Engineer: The target is a type II toxin-antitoxin system RelE/ParE family toxin: MAKITIKPQALSQFDEIVKSVIEFTGFETSGIRLQSDIFDKIEQIAFMPLSGRAREDGTRETFVRRYRIVYDYDRQADEVIILAIIHSSRLYPRL

The starting binder is a nanobody: QVQLVESGGGVVQPGRSLRLSCAASGSIGLYNIIGWYRQAPGKQRELVASINIVRGTINYADSVKGRFTISRDNSKNTMYLQMNSLKPEDTAVYYCYAAPPSSGYYVEGEPNIYWGQGTQVTVSS

This is the structural model for those sequences.
Amino acid sequence: MAKITIKPQALSQFDEIVKSVIEFTGFETSGIRLQSDIFDKIEQIAFMPLSGRAREDGTRETFVRRYRIVYDYDRQADEVIILAIIHSSRLYPRL
Amino acid sequence: QVQLVESGGGVVQPGRSLRLSCAASGSIGLYNIIGWYRQAPGKQRELVASINIVRGTINYADSVKGRFTISRDNSKNTMYLQMNSLKPEDTAVYYCYAAPPSSGYYVEGEPNIYWGQGTQVTVSS
Repeated sequence: MAKITIKPQALSQFDEIVKSVIEFTGFETSGIRLQSDIFDKIEQIAFMPLSGRAREDGTRETFVRRYRIVYDYDRQADEVIILAIIHSSRLYPRL
Repeated sequence: QVQLVESGGGVVQPGRSLRLSCAASGSIGLYNIIGWYRQAPGKQRELVASINIVRGTINYADSVKGRFTISRDNSKNTMYLQMNSLKPEDTAVYYCYAAPPSSGYYVEGEPNIYWGQGTQVTVSS
């Protein structure tokens, strides 16, 4: 399994997504289930780093529920870098 | 950023009980291992109890099994350590902590482990 580095923006986005789901549904358990699903997907990425769809900018993306995980893979370090976790309808902003 | 605030420490006689609380704020999703470490004077910090809040897995140090219980109140984002049958050997500073599920996780610009400030537990006659 590759090492996983989480960028601060991705962490903040993940937290806001979980908070929003709890607020929308009214149930804490909806947030826990979402956390589990996103965490499982991140582990899948670490197991198979090249499985995500390649983007034009050289990053990769994959999906869990209605969310997009944008990541980079450093082959020499065997490291997955999670760049963003956003709703699938949103554009990933350029640097 | 996770902020952790402990409470509930104090001075008690052997055989008595204490309940420690740890309130968490901020981003907790990727820091899904929460629990307690303790450090007695002159000793290394040691794991007491932990819970994986996503998987529900709980671990205890052998020295506290059967006496201590970790639990969580999901609605308050608070966890507890119920410490029963306290012994003088349990005297330590107790730290709440939050960590990623494995050593292979890093959050850039954040510590690998978030620590609370600690709460003193003293068990003496």

How does it sit, with residues numbered sequentially along each chain rather than by an antibody scheme?

Analyst: Every structure and binding outcome here is computed, not measured. The binder's CDR3 runs along a target strand, with Gly104, Tyr106 and Glu108 making backbone hydrogen bonds to the target's Ile4 and Ile6. CDR1 rests against the target helix carrying Leu11, Phe14 and Asp15, while CDR2 meets the helical stretch around the target's Gln35 and Ser36.

Engineer: Take Ser27Asp+Ile53Val in the binder. Ser27 in CDR1 lies against the target's Asp15, and Ile53 in CDR2 grazes its Ile32. What happens?

Analyst: Predicted affinity falls, and the variant has no reliable pose. An aspartate beside the target's Asp15 could be repelled, but that is an inference, and the two mutations aren't separated.

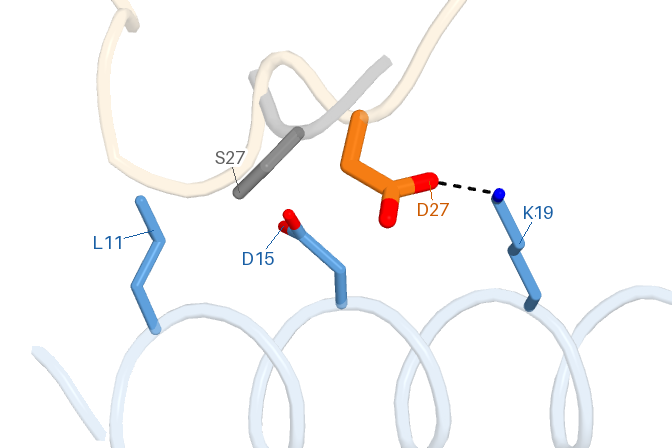
Ser27Asp near target Leu11, Asp15 and Lys19, with the old side chain gray, the new one orange and target residues blue. The close-ups each come from a single predicted structure, whose polar contacts are dashed; a bond that most other predictions lack is treated as absent in the text.

Engineer: What about Ser27Arg+Tyr31Val? The serine touches the target's Asp15, while Tyr31, also in CDR1, has no lasting contact.

Analyst: This comes out behind in the prediction. Arginine might be expected to pair with the aspartate, but no dependable pose emerges, so contacts can't explain the loss.

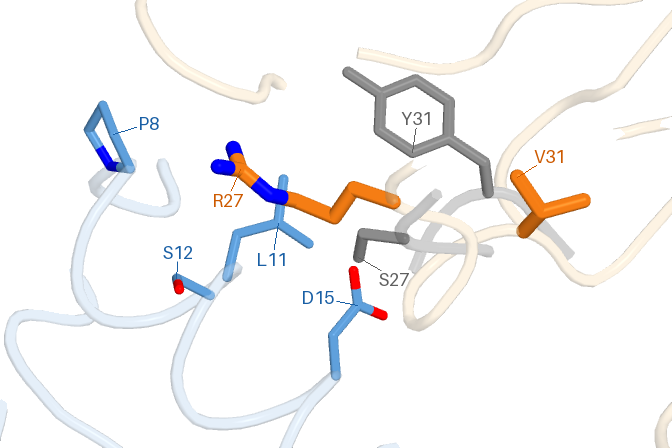
Ser27Arg+Tyr31Val with target Pro8, Leu11, Ser12 and Asp15.

Engineer: And Ser27Arg+Pro101Ser? Besides that serine next to the target's Asp15, it replaces a CDR3 proline resting on the target's Phe39.

Analyst: It underperforms in silico, again with an uncertain placement. Serine offers less nonpolar surface than proline and may loosen the loop, though the arginine could equally be responsible.

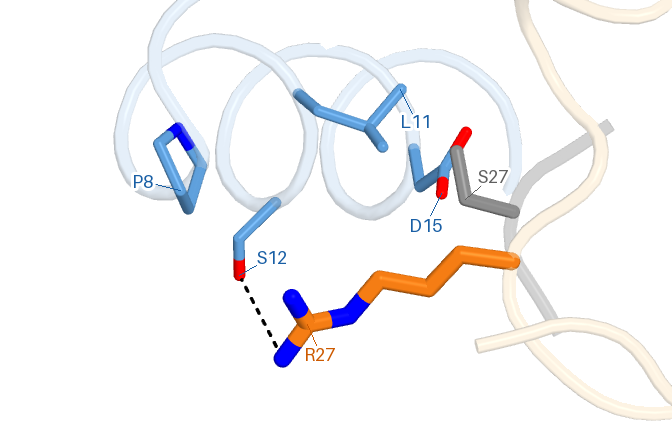
Ser27Arg with target Pro8, Leu11, Ser12 and Asp15.

Engineer: Consider Leu30Ala+Tyr105Glu. Leu30 in CDR1 nestles against the target's Ile6, Leu11 and Phe14, and Tyr105 in CDR3 covers its Ile4 and Phe39.

Analyst: That is a large predicted loss, with no trustworthy pose. Both old residues meet hydrophobic surface. Alanine probably leaves a gap, and glutamate would bring a charge where shedding water is costly.

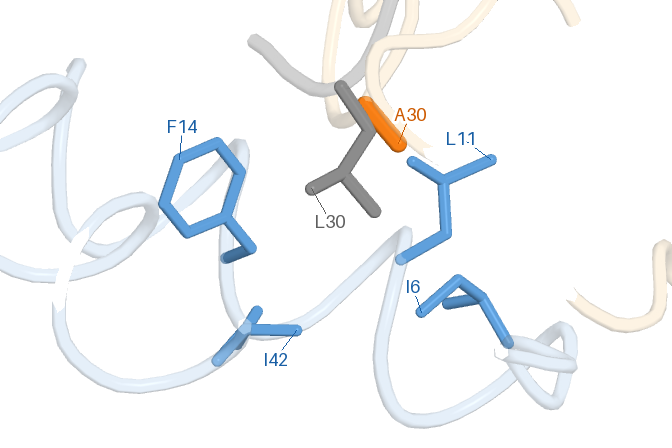
Leu30Ala, laid onto the parent's pose, with target Ile6, Leu11, Phe14 and Ile42.

Engineer: How does Tyr31Ile+Pro101Ile fare? The tyrosine has no steady partner, and the proline contacts the target's Phe39.

Analyst: Predicted affinity is much lower, and the binding position is unresolved. Isoleucine keeps position 101 nonpolar, so proline's shape or rigidity may matter. Tyr31 might also support its loop without touching the target.

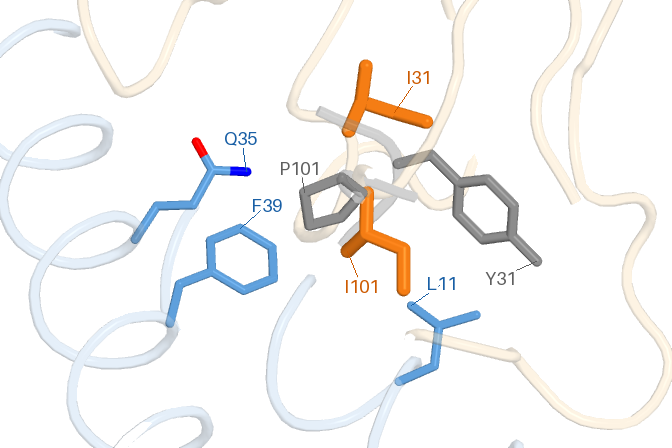
Tyr31Ile+Pro101Ile with target Leu11, Gln35 and Phe39.

Engineer: Suppose we take Leu30Ile+Pro101Asn, changing the leucine on the target's Ile6, Leu11 and Phe14 and the proline on its Phe39.

Analyst: The variant comes out behind in the prediction and lacks a convincing pose. Isoleucine branches closer to the backbone than leucine and may fit differently. Replacing Pro101 has also accompanied a loss each time, though never as a lone mutation.

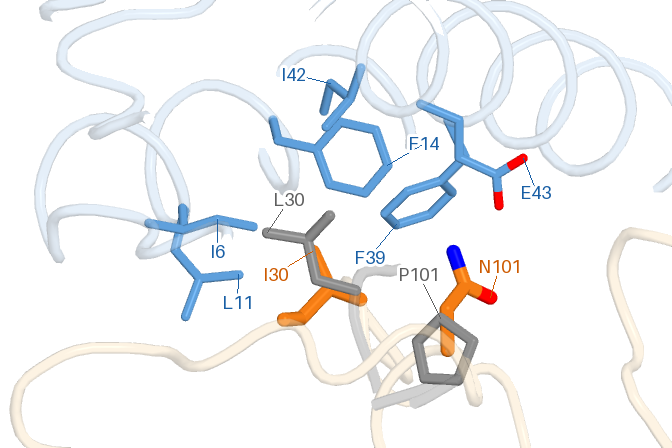
Leu30Ile+Pro101Asn with target Ile6, Leu11, Phe14, Phe39, Ile42 and Glu43.

Engineer: What of Tyr105Trp+Tyr106Ser? Tyr105 sits on the target's Ile4 and Phe39, and Tyr106 bonds through its backbone to Ile4 and Ile6.

Analyst: Predicted affinity rises sharply, and this becomes the parent. Trp105 keeps the old contacts and reaches the target's Ile42. Ser106 preserves the backbone pairing and adds a hydrogen bond to the target's Thr5, while the binder's Val54 now touches Phe39. The larger ring plausibly fills the hydrophobic patch better, although either mutation may contribute.

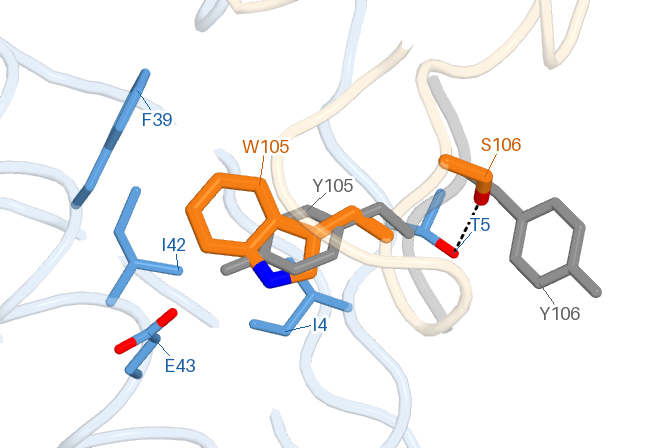
Tyr105Trp+Tyr106Ser with target Ile4, Thr5, Phe39, Ile42 and Glu43.

Engineer: From there, take Trp105Asp+Ser106Met. The tryptophan covers the target's Ile4, Phe39 and Ile42, and the serine bonds to its Ile4, Thr5 and Ile6.

Analyst: It underperforms badly in silico, and no credible pose remains. Swapping a broad ring for a small acid on hydrophobic surface is the likelier cause, echoing the variant with glutamate there. Methionine's share is unknown.

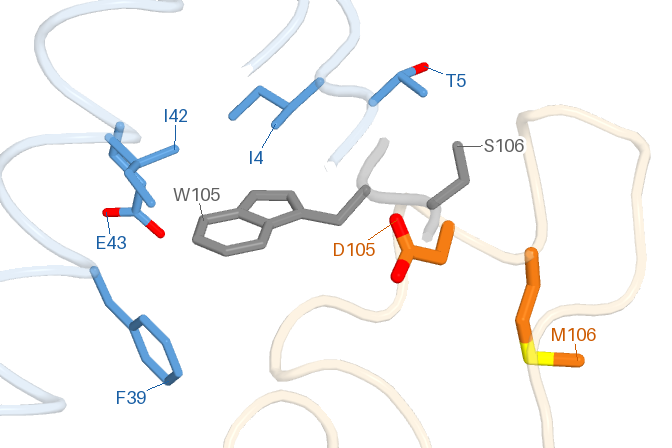
Trp105Asp+Ser106Met, laid onto the parent's pose, with target Ile4, Thr5, Phe39, Ile42 and Glu43.

Engineer: And Gly104Arg+Ser106Ile? Gly104 makes a backbone bond to the target's Ile4. Ser106 pairs with that same strand and bonds to its Thr5.

Analyst: This gives a predicted gain, so both mutations carry forward. Arg104 keeps the backbone bond, touches the target's Met1, bonds to the backbone of Ala2 and forms a salt bridge with Glu43. Ile106 keeps the pairing but gives up the bond to Thr5. The binder's Trp105 adds contact with the target's Ile6 and Glu43, including a hydrogen bond to the latter.

Meanwhile, the binder's Arg55 loses its bond to the target's Ser36, and its Val107 leaves Ile6. Arginine's new contacts may help, but so may isoleucine's preference for strand geometry.

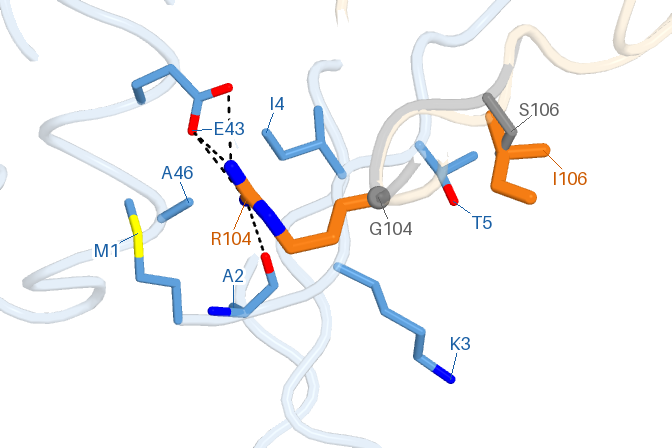
Gly104Arg+Ser106Ile with target Met1, Ala2, Lys3, Ile4, Thr5, Glu43 and Ala46.

Engineer: What does Arg55Glu+Ser102Asp do? Arg55 in CDR2 forms a salt bridge with the target's Asp40, and Ser102 in CDR3 brushes its Glu43.

Analyst: Predicted affinity falls steeply. Glu55 has no stable contact, and Asp102 sits close to the like charge of the target's Glu43. The binder also loses Val54's contact with the target's Gln35 and Arg104's bond to Ala2. This acidic stretch of the target probably repels the added negative charge.

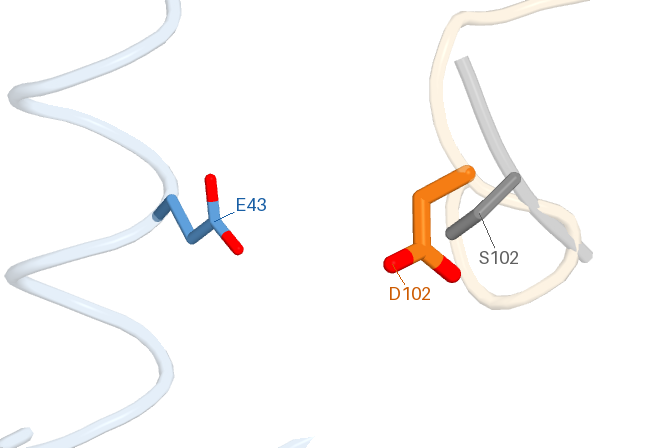
Ser102Asp beside target Glu43.

Engineer: Now Gly29His+Pro111Glu. Gly29 in CDR1 bonds through its backbone to the target's Gln35, and Pro111 in CDR3 has no consistent contact.

Analyst: It comes out far ahead in the prediction and becomes the parent. His29 lies against the target's Phe14, Val18, Lys19 and Gln35. It keeps the backbone bond to Gln35 and bonds to Asp15 through both backbone and side chain. The binder's Ile28 gains a backbone bond to Asp15 as Ser27 loses a hydrogen bond there, and its Ile53 settles against the target's Ile32.

Glu111 makes no steady contact, so histidine is the likelier source, though it isn't isolated. Its polar ring seems to fill space that glycine left empty between the target's helices.

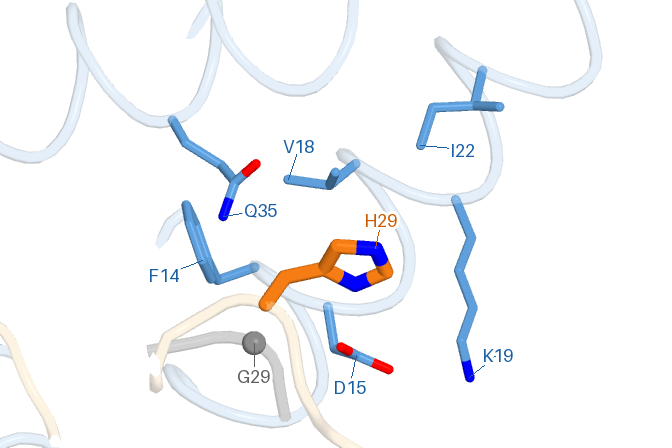
Gly29His with target Phe14, Asp15, Val18, Lys19, Ile22 and Gln35.

Engineer: How about Gly26Pro+Arg55Val? Gly26 in CDR1 skims the target's Asp15 and Lys19, and in this parent Arg55 has no persistent contact.

Analyst: The result is a predicted loss. Neither new residue holds a contact. The binder's Ile28 loses its backbone bond to the target's Asp15. His29 now leans on Asp15 but loses its side-chain bond there and its contact with Lys19. Proline may distort CDR1, although removing a positive charge at 55 could also matter.

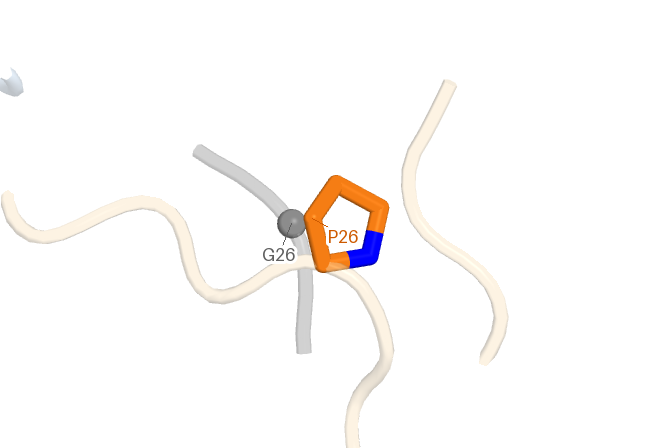
Gly26Pro, with no target residue close enough to be drawn.

Engineer: And Ser27Tyr+Ser102Gly? The binder's serines lie against the target's Asp15 and just within reach of its Glu43, respectively.

Analyst: Predicted affinity is about the same, so the parent stays. Tyr27 spreads over the target's Leu11, Ser12 and Asp15, and the binder's His29 also rests on Asp15. Gly102 has no steady contact. Position 27 apparently has room for a ring, but the added contact brings no net benefit in this pair.

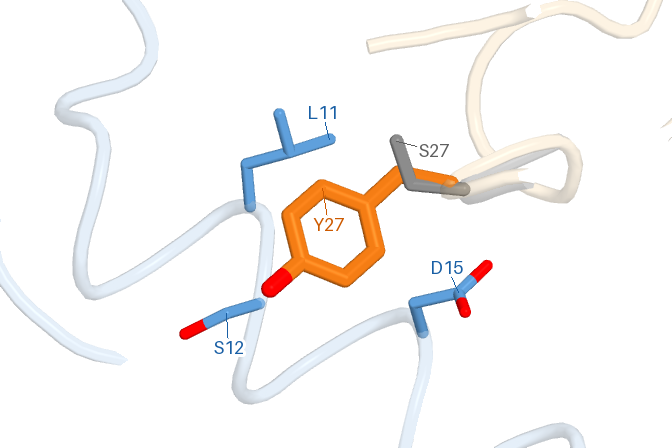
Ser27Tyr with target Leu11, Ser12 and Asp15.

Engineer: Take Asn32Ala+Ile106Val. Asn32 in CDR1 touches the target's Phe39, and Ile106 pairs with its Ile4 and Ile6.

Analyst: The variant draws level in silico and isn't kept. Both new residues retain those contacts. The binder's Arg55 regains its bonds to the target's Ser36 and Asp40, and His29 rests on Asp15. Position 106 seems to work mainly through its backbone, which valine supplies just as well.

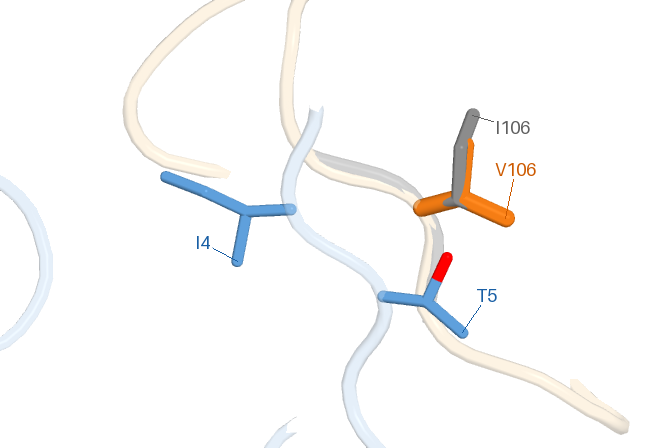
Ile106Val with target Ile4 and Thr5.

Engineer: What about Leu30Met+Arg104Ser? Leu30 now contacts the target's Ile6, Leu11, Phe14 and Phe39. Arg104 engages its Met1, Ala2, Ile4 and Glu43.

Analyst: There is no real predicted change, and the parent stands. Met30 covers the same hydrophobic residues, while Ser104 retains only the backbone bond to the target's Ile4. Unless methionine compensates, arginine's salt bridge and other side-chain contacts matter less than they appear to.

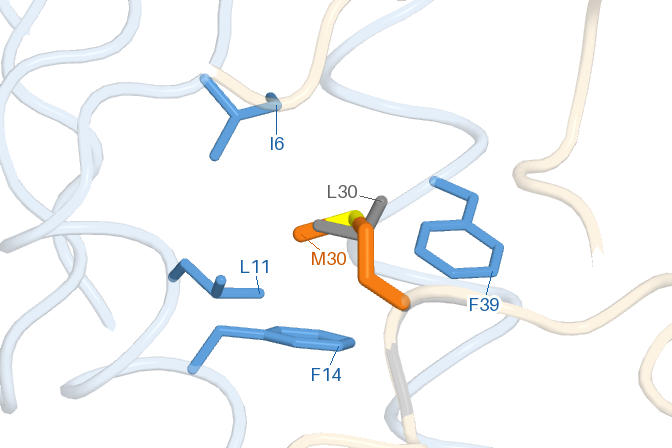
Leu30Met with target Ile6, Leu11, Phe14 and Phe39.

Engineer: And Ile53Val+Ile106Val? Ile53 rests on the target's Ile32, and Ile106 makes the backbone bonds to its Ile4 and Ile6.

Analyst: Predicted affinity holds steady, so the parent remains. Both valines preserve the contacts, suggesting that neither site needs the extra carbon. That also makes Asp27 the stronger suspect in the earlier Ser27Asp+Ile53Val loss, though the parent was different.

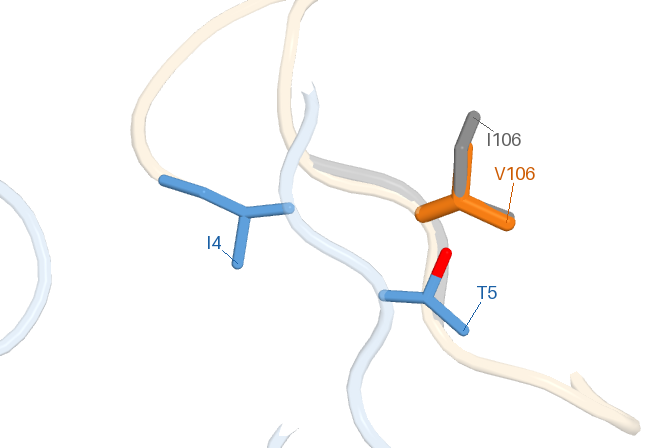
Ile106Val beside target Ile4 and Thr5.

Engineer: Which design is best overall?

Analyst: The one carrying Gly29His+Gly104Arg+Tyr105Trp+Tyr106Ile+Pro111Glu relative to the start. Its predicted affinity is far higher, and its interface is modelled with confidence.

Its sequence is: QVQLVESGGGVVQPGRSLRLSCAASGSIHLYNIIGWYRQAPGKQRELVASINIVRGTINYADSVKGRFTISRDNSKNTMYLQMNSLKPEDTAVYYCYAAPPSSRWIVEGEENIYWGQGTQVTVSS

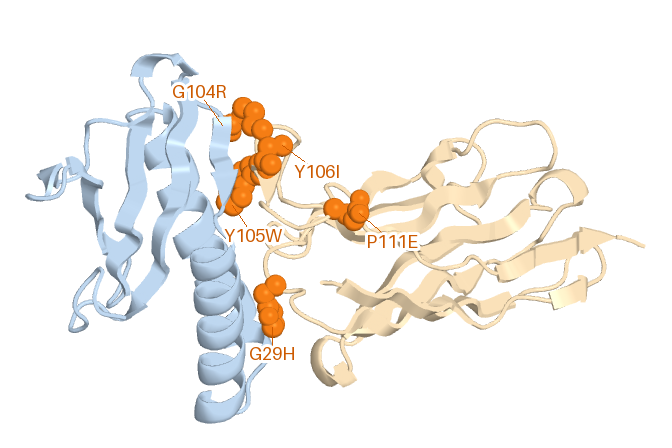
The whole final complex, with the target pale blue, the binder pale orange and side chains that differ from the start as orange spheres.

Engineer: So what does this target want from a binder?

Analyst: The predictions favor CDR3 backbone pairing with the target's Ile4 and Ile6 through binder positions 104, 106 and 108, with latitude in the side chains at 104 and 106. They favor a large aromatic, tryptophan, at 105 over the target's Ile4, Phe39 and Ile42, and leucine or methionine at 30 against its Ile6, Leu11 and Phe14. Histidine at 29 suits the mixed surface around the target's Phe14, Asp15 and Gln35, and Pro101 appears worth keeping beside Phe39.

They disfavor acids at binder position 105 or near the target's Asp15, Asp40 and Glu43. Alanine or isoleucine at 30, arginine at 27 and proline at 26 also appear only in predicted losses. Since every variant pairs mutations, each of these single-position preferences remains an inference.